Changes to an antibody Fv against an acylphosphatase

The target was the acylphosphatase of Candidatus Marinimicrobia: MTDIRLRLSVQGVVQGVGFRWSTKRAADQLNLTGWVRNESDGSVTAEVEGDPGLIQSFIDELETGNRFAHVTRIDKLPVELVHDSSSFHILH

The starting Fv, with each chain numbered sequentially, was: VH: QVQLVQSGAEVKKPGSSVKVSCKASGGSSSNSGIGWVRQAPGQGLEWVGSVFPLADIPNYARKFQGRVTITADKSSNIAYMELTSLRFEDTAVYYCARQRVRYDPSSPFTVSPYMDVWGQGTTVTVSS VL: QSALTQPPSASGSPGQSVTISCTGTYNDVGRLKGVSWYQQHAGKVPKLMIFEDSKRPSGVPDRFSGSKSGNTASLTVSGLQAEDEADYYCSSLASNPAYIVFGGGTKLTVL

The two are predicted to dock like this:
């Protein structure tokens, strides 16, 4: 199974609610690499790399897994693999 | 060297649909996408949508959502764009292009999508 | 309506420099993302001239240069030649949703 990498744009009530931490926890549990960052427009941007099926589970968890967040949309952009990531990071 | 060869010209009636193919040859397509761009006569370039074959995750321009389906067959290296409920204004040349994304070296988290290899174009004419 | 605004036309005499602008507009919150530029001669397929704001693919002359400042990208064609007469399109990633957009195009005329 060939790994993929997605750039994600997460819209909704997603800042100030622990969303980046719950995102990292989900990625770590699924052995996915990448990063997550808050944006100045109130959205959250992430990149996630790994098995396509596990990435789908990760996206599902982002949509519903934080009871303080309200995700209204996740836009997905496939991007080139990095291969250099060893874990999933919160960027500030 | 990657080449993209598209299916031939189509003449369609209003209300019908068209399916354009784009075959990639000569190189790896596993880590790149196929974008679809159209150009009406005398008009500019308009992005229709894209797909990455490995992810099978299409992205569509908002204008085309509900009318367009973009797919890829990994085993044959062929991507398809199907546009339904055709109207006269859908008359255009439809291009496929290899879509790449790069990180900016000075800002490694910035994506910079671009289309570096283009198919020859497929003319779709919607006429009654 | 395009999220990227270009002037509809530009012109210059041979040997001069011409700059074509591309400005992010509606729904372009924050910064204009990485920009690519395409040249299209009449009746031909588009050709990538610049990617990642300022990089040139192999085979593109160095008289084509790209830059970006704030929310405006620029393509500069120096040493203008007759074969530079073409349509030029900028393209970038729209902020919300994350889709690709093209500018409306600029017809460059060599006088």
């Amino acid at each position: 199974m060939t790994d993929i990498r997605l750039r994600l744009s997460v819209q909704g009530v997603v800042q100030g609610v622990g969303f980046r931490w719950s995102t990292k926890r989900a990625a770590d549990q699924l052995n996915l690499t990448g990063w997550v960052r808050n944006e100045s427009d109130g959205s959250v941007t992430a990149e996630v790399e790994g098995d396509p099926g596990l990435i789908q589970s990760f996206i599902d968890e982002l949509e519903t897994g934080n009871r303080f967040a309200h995700v209204t949309r996740i836009d997905k952009l496939p991007v080139e693999l990095v291969h250099d990531s060893s874990s999933f990071h919160i960027l500030h | 060297q990657v080449q993209l060869v598209q299916s031939g010209a189509e003449v369609k009636k209003p209300g019908s649909s068209v399916k354009v193919s784009c075959k990639a040859s000569g190189g790896s397509s596993s880590n790149s996408g196929i974008g679809w761009v159209r150009q009406a006569p005398g008009q500019g370039l308009e992005w229709v949508g894209s797909v990455f074959p490995l992810a099978d995750i299409p992205n569509y321009a908002r204008k085309f959502q509900g009318r367009v389906t973009i797919t890829a067959d990994k085993s044959s290296n062929i991507a398809y764009m199907e546009l339904t409920s055709l109207r006269f204004e859908d008359t255009a040349v439809y291009y496929c292009a290899r879509q790449r994304v790069r990180y900016d070296p000075s800002s490694p988290f910035t994506v910079s999508p671009y289309m570096d290899v283009w198919g020859q174009g497929t003319t779709v004419t919607v006429s009654s | 309506q395009s999220a990227l605004t270009q002037p509809p036309s530009a012109s210059g005499s041979p040997g001069q420099s011409v700059t074509i602008s591309c400005t992010g507009t509606y729904n372009d919150v924050g910064r204009l993302k990485g920009v690519s530029w395409y040249q299209q001669h009449a009746g031909k397929v588009p050709k990538l001239m610049i990617f990642e704001d300022s990089k040139r693919p192999s085979g593109v002359p160095d008289r084509f240069s790209g830059s970006k400042s704030g929310n405006t990208a620029s393509l500069t064609v120096s040493g203008l030649q007759a074969e530079d007469e073409a349509d030029y399109y900028c393209s970038s990633l729209a902020s919300n949703p994350a889709y690709i957009v093209f500018g409306g195009g600029t017809k460059l005329t060599v006088l």

Every structure and outcome here was computed, and none was measured.

Variant 1. Serines went in place of VH Tyr103, which lay against target Glu47 and Val82, and VH Thr110, which had no lasting contact. The variant ranked higher than the starting design and became the incumbent. VH Ser103 hydrogen-bonded to target Glu47, while VH Ser110 stayed free. The backbones of VH Val101 and Pro108 gained hydrogen bonds to target Glu80 and Arg7, respectively, so a smaller side chain may have let CDR-H3 settle.

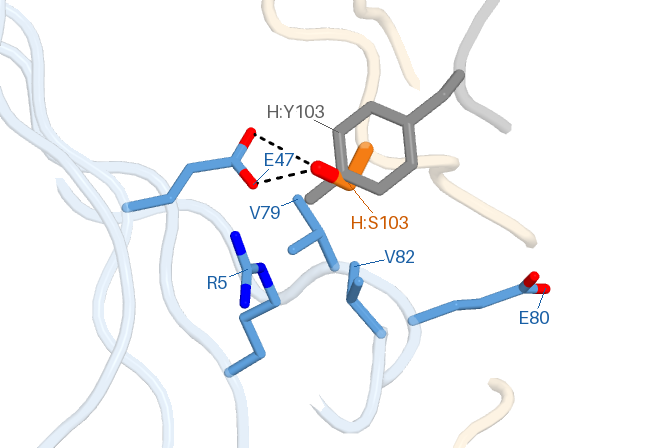
Serine (new, orange) in place of VH Tyr103 (old, gray), with target residues including Glu47 and Val82 in blue. Only one of the repeated predictions is pictured each time, with dashes for its possible hydrogen bonds; the text goes by what most predictions agree on, which may be fewer bonds.

Variant 2. Valine went in place of VH Ile57, which touched target Leu6 and Pro78, and tyrosine in place of VL Pro97, then without a stable partner. Predicted affinity was higher, and both changes were kept. VH Val57 held no consistent contact in this model, while VL Tyr97 reached target Ser9. Neither change could be credited alone.

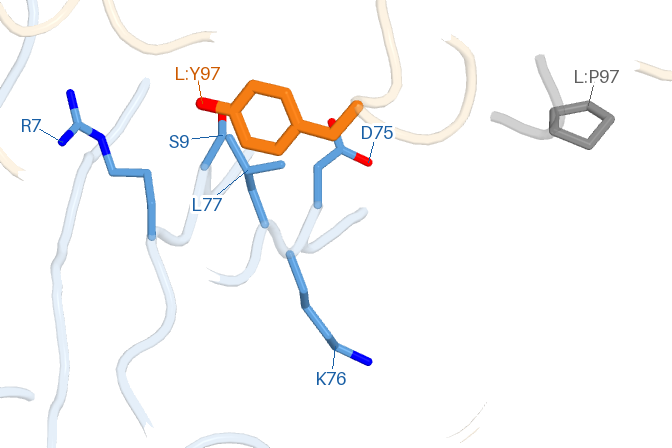
Tyrosine in place of VL Pro97 near target Arg7 and Ser9, with the old binder laid onto the new pose.

Variant 3. Asparagine went in place of VH Arg100, tryptophan in place of VH Pro105, and isoleucine in place of VH Pro108. The arginine had formed a salt bridge with target Glu80, VH Pro105 had been free, and the VH Pro108 backbone had bonded to target Arg7. This variant ranked far worse. The binder adopted a different pose, with the tryptophan near target Glu63 and Ile74, the isoleucine near target Ile55 and Gln56, and the asparagine unengaged. Losing a charged anchor while adding hydrophobic bulk may have favored another surface.

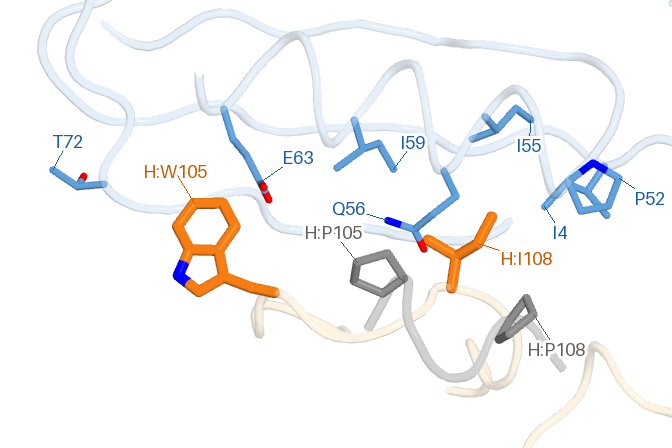
Tryptophan and isoleucine in place of VH Pro105 and Pro108 near target Ile55, Gln56 and Glu63, with the old binder laid onto the new pose.

Variant 4. The changes were tyrosine in place of VH Val111, which rested on target Arg7, and valine in place of VL Tyr97, which touched target Ser9. In silico, the pair underperformed the incumbent by a wide margin. VH Tyr111 made a backbone hydrogen bond to target Arg7, and VL Val97 met target Arg7 and Ser9. VL Leu93 lost target Leu77, perhaps because the new ring crowded its neighbors.

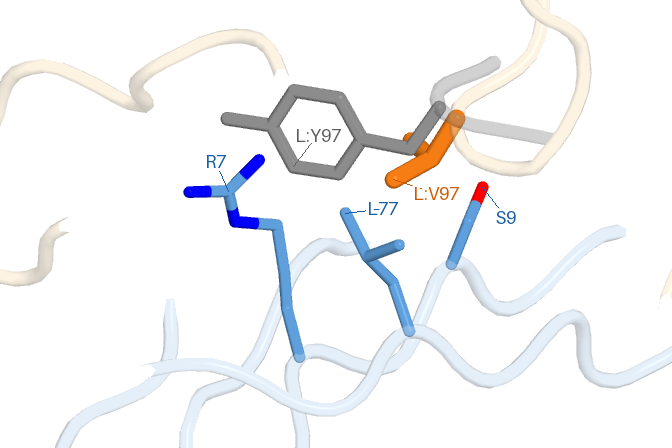
Valine in place of VL Tyr97 near target Arg7, Ser9 and Leu77, with the old binder laid onto the new pose.

Variant 5. Serine went in place of VH Asn31, which lay against target Leu81, and alanine in place of VH Pro113, which had no regular partner. The result ranked better and became the incumbent. The serine only grazed target Glu80 and the alanine stayed free, but VH Phe52 gained contact with target Leu77. The benefit may have come indirectly, through loop shape.

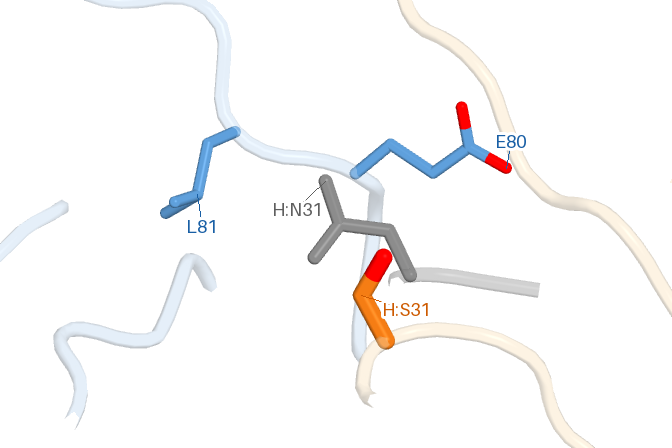
Serine in place of VH Asn31, beside target Glu80 and Leu81.

Variant 6. Valine went in place of VH Pro108 and serine in place of VH Val111. Both old residues had engaged target Arg7, the proline through its backbone and the valine by packing. Predicted affinity was much lower. VH Val108 touched target Leu91 and VH Ser111 hydrogen-bonded to target Arg7, while VH Phe52 and Val57 lost contacts. One new polar bond apparently could not replace the proline's rigidity, the valine's nonpolar surface, or both.

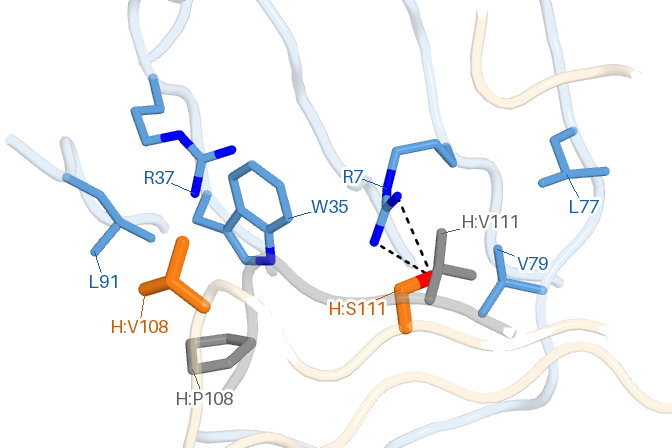
Valine and serine in place of VH Pro108 and Val111, with target Arg7, Trp35 and Leu91.

Variant 7. Isoleucines went in place of VH Leu54, which touched target Thr2, and VH Val111, which rested on target Arg7. The ranking was about the same, and the incumbent stayed. VH Ile54 met target Ile4 and VH Ile111 kept the arginine contact, although VH Asn59 lost its bond to the target Lys76 backbone. Similar aliphatic side chains seemed to be tolerated.

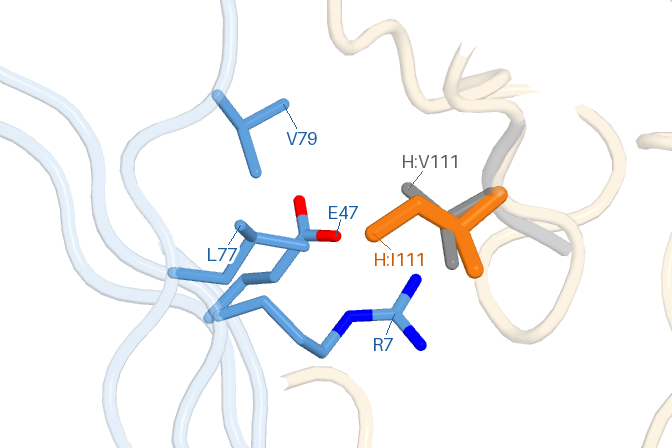
Isoleucine in place of VH Val111, with target Arg7, Leu77 and Val79.

Variant 8. Arginine went in place of VH Ser103, the hydrogen-bond partner of target Glu47, and phenylalanine in place of VL Tyr97, by then against target Arg7. The variant ranked far lower. The phenylalanine touched target Arg7, Ser9 and Leu77. VH Arg103 formed a salt bridge with target Glu47 but sat near the positive target Arg5 and Arg7, and VH residues 100 to 102 lost their hold on target Glu80. These costs probably outweighed the new bridge.

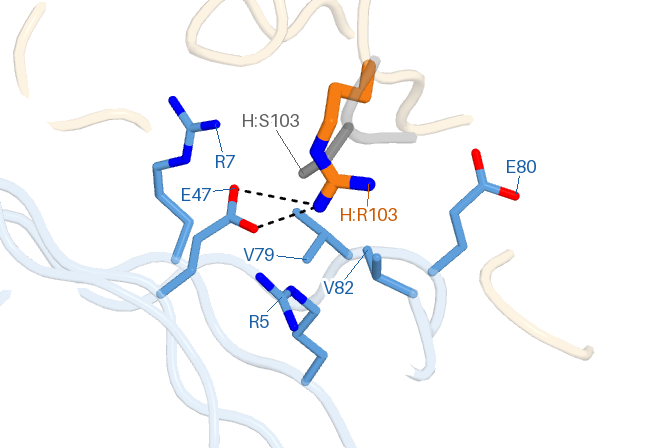
Arginine in place of VH Ser103, among target Arg5, Arg7, Glu47 and Glu80.

Variant 9. The changes were leucine in place of VH Arg100, which paired with target Glu80, and arginine in place of VL Leu93, which lay against target Leu77. Together they greatly underperformed in silico. The new leucine still touched the glutamate but could not complement its charge, and the new arginine found no stable partner. VH Val57 and Asn59 also lost contacts. Either chemical mismatch could have been responsible.

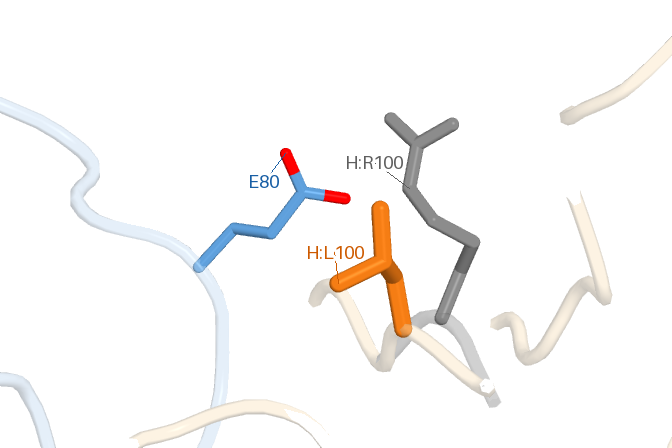
Leucine in place of VH Arg100, beside target Glu80.

Variant 10. Arginine went in place of VH Ser103, which bonded to target Glu47, along with aspartate in place of VH Ser107 and arginine in place of VL Ser95, both previously unengaged. This combination ranked worse than the incumbent. VL Arg95 formed a salt bridge with target Asp41, and the aspartate stayed free. VH Arg103 again paired with target Glu47 amid like charges, and the bonds to target Glu80 again disappeared, suggesting the same penalty as before.

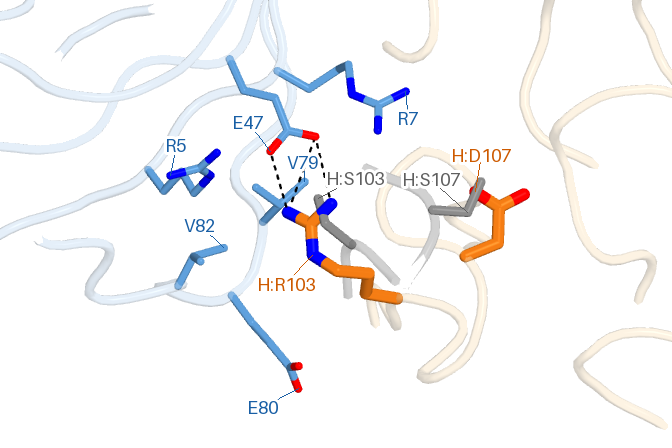
Arginine and aspartate in place of VH Ser103 and Ser107, with target Arg5, Arg7, Glu47 and Glu80.

Variant 11. Glutamate went in place of VH Val101 and alanine in place of VH Arg102. The valine had nestled against target Leu77 and Val79 and bonded backbone to backbone with target Glu80, which the arginine also touched. Predicted affinity was far lower. No reliable pose emerged, so new contacts could not be read. An acid facing a hydrophobic patch, close to another acid, was a plausible cause.

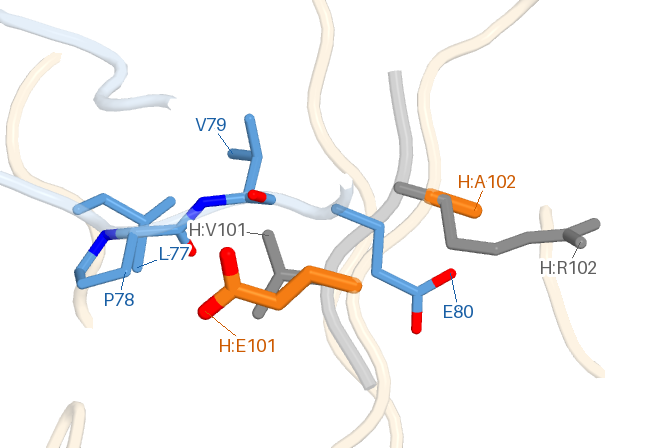
Glutamate and alanine in place of VH Val101 and Arg102 near target Leu77, Val79 and Glu80, with the variant laid onto the earlier pose.

Variant 12. Three starting residues returned: asparagine in place of VH Ser31, threonine in place of VH Ser110, and proline in place of VL Tyr97. The serines had only brushed target Glu80 and Arg7, respectively, while the tyrosine had rested on that arginine. The variant outperformed the incumbent in silico and replaced it. All three restored residues made only glancing contacts, which did little to explain the gain. Elsewhere, VH Ala55 met target Ile4 and VL Asn96 hydrogen-bonded to target Asp75, possibly reflecting a small adjustment in fit.

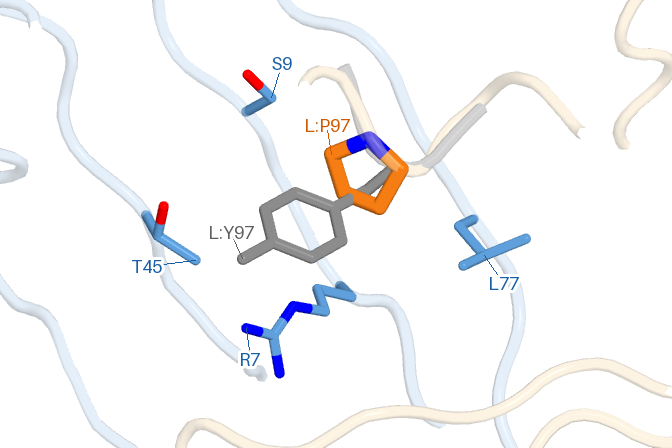
Proline in place of VL Tyr97, near target Arg7, Ser9 and Leu77.

Variant 13. Leucine went in place of VH Phe109, arginine in place of VL Ser95, and tyrosine in place of VL Pro97. The phenylalanine had lain against target Trp35, Arg37 and Leu91, the serine had been free, and the proline had skimmed target Arg7, Ser9 and Leu77. Predicted affinity hardly moved, and the changes were not kept. VH Leu109 lost target Leu91 but preserved the other contacts and a backbone bond to target Arg7, which may have sufficed. VL Arg95 grazed target Asp41, and VL Tyr97 leaned on target Arg7.

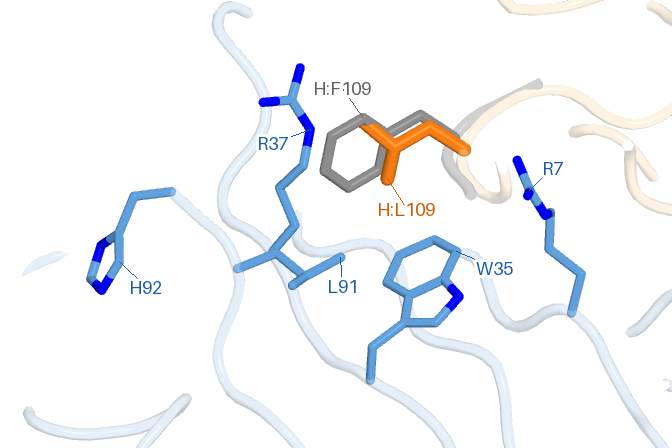
Leucine in place of VH Phe109, with target Arg7, Trp35, Arg37 and Leu91.

Variant 14. Arginine went in place of VH Ser103, still bonded to target Glu47, and tyrosine in place of VL Pro97, in light contact with target Arg7, Ser9 and Leu77. The design ranked far worse. The tyrosine settled against target Arg7 and Leu77, while VH Arg103 repeated its pattern of a salt bridge, nearby like charges and lost bonds to target Glu80. Since the tyrosine had been tolerated before, the arginine was the likelier cause.

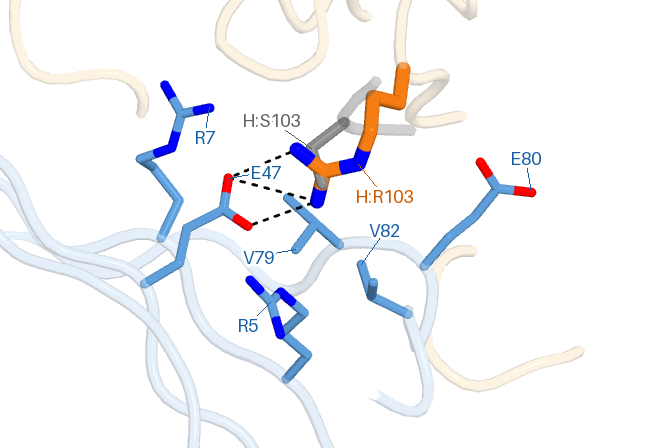
Arginine in place of VH Ser103, with target Arg5, Arg7, Glu47 and Glu80.

Variant 15. Isoleucine went in place of VH Phe52, which covered target Leu77 and Pro78, and valine in place of VH Leu54, which brushed target Thr2 and Ile4. Predicted affinity was much lower. The isoleucine reached only target Pro78, the valine skimmed target Ile4, and VH Phe109 lost contacts with target Arg7 and Trp35. The broad ring at VH 52 may have helped seat the wider interface.

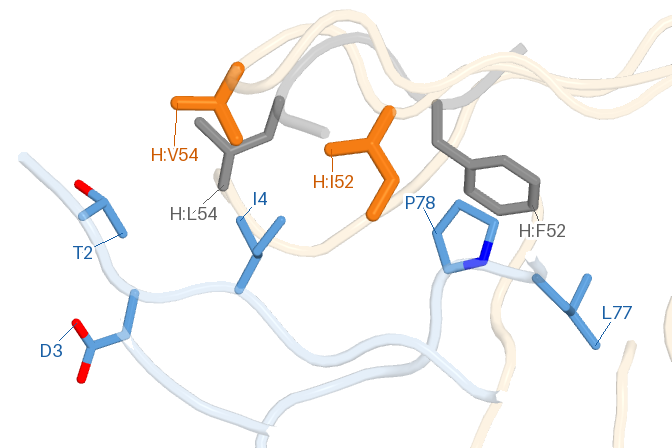
Isoleucine and valine in place of VH Phe52 and Leu54, with target Ile4, Leu77 and Pro78.

Variant 16. Tryptophan went in place of VH Phe109, which touched target Trp35, Arg37 and Leu91, and tyrosine in place of VH Thr110, which grazed target Arg7. The variant ranked about level with the incumbent, which stayed. The tryptophan packed only against target Arg37, but both new residues made backbone hydrogen bonds to target Arg7. The added bond may have offset the lost packing.

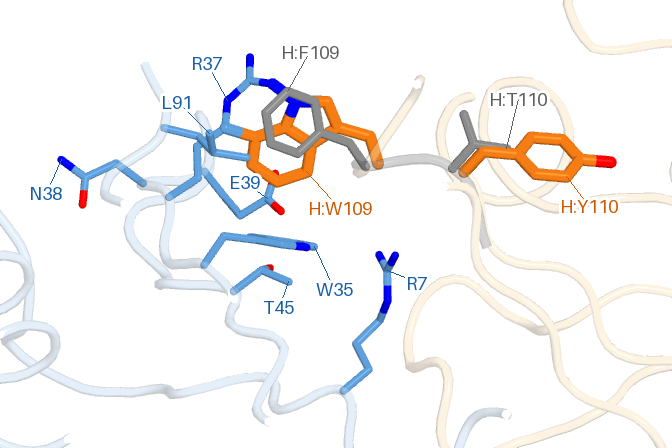
Tryptophan and tyrosine in place of VH Phe109 and Thr110, with target Arg7, Trp35 and Arg37.

The best design was variant 12, which ranked far better than the start and had a confidently predicted interface. It retained valine in place of VH Ile57, serine in place of VH Tyr103 and alanine in place of VH Pro113, none of them tested alone.

Its sequence was: VH: QVQLVQSGAEVKKPGSSVKVSCKASGGSSSNSGIGWVRQAPGQGLEWVGSVFPLADVPNYARKFQGRVTITADKSSNIAYMELTSLRFEDTAVYYCARQRVRSDPSSPFTVSAYMDVWGQGTTVTVSS VL: QSALTQPPSASGSPGQSVTISCTGTYNDVGRLKGVSWYQQHAGKVPKLMIFEDSKRPSGVPDRFSGSKSGNTASLTVSGLQAEDEADYYCSSLASNPAYIVFGGGTKLTVL

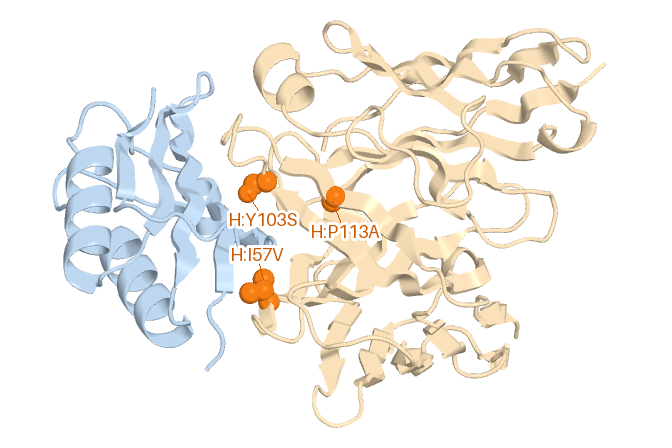
The final complex, with the target pale blue, the binder pale orange and side chains that differ from the start as orange spheres.

The predictions favored a binder that gripped the target from Asp75 to Glu80. Target Leu77, Pro78 and Val79 took nonpolar partners: an aromatic ring at VH 52 and aliphatic side chains at VH 55, VH 57, VH 101 and VL 93. Target Glu80 took a positive charge at VH 100 and a backbone bond from VH 101, while asparagines at VH 59 and VL 96 bonded to target Lys76 and Asp75.

Nearby, the models favored a small polar residue at VH 103 for target Glu47, and valine or isoleucine at VH 111 against target Arg7. Proline at VH 108 and a sizeable hydrophobic residue at VH 109 covered target Trp35 and Leu91 and offered backbone bonds to that arginine.

Although changes always came in groups, the predictions argued against arginine at VH 103, removing the charge at VH 100, adding charge at VH 101 or VL 93, and giving up VH Phe52 or Pro108. Above all, they favored keeping the bonds to target Glu80 over gaining a salt bridge elsewhere.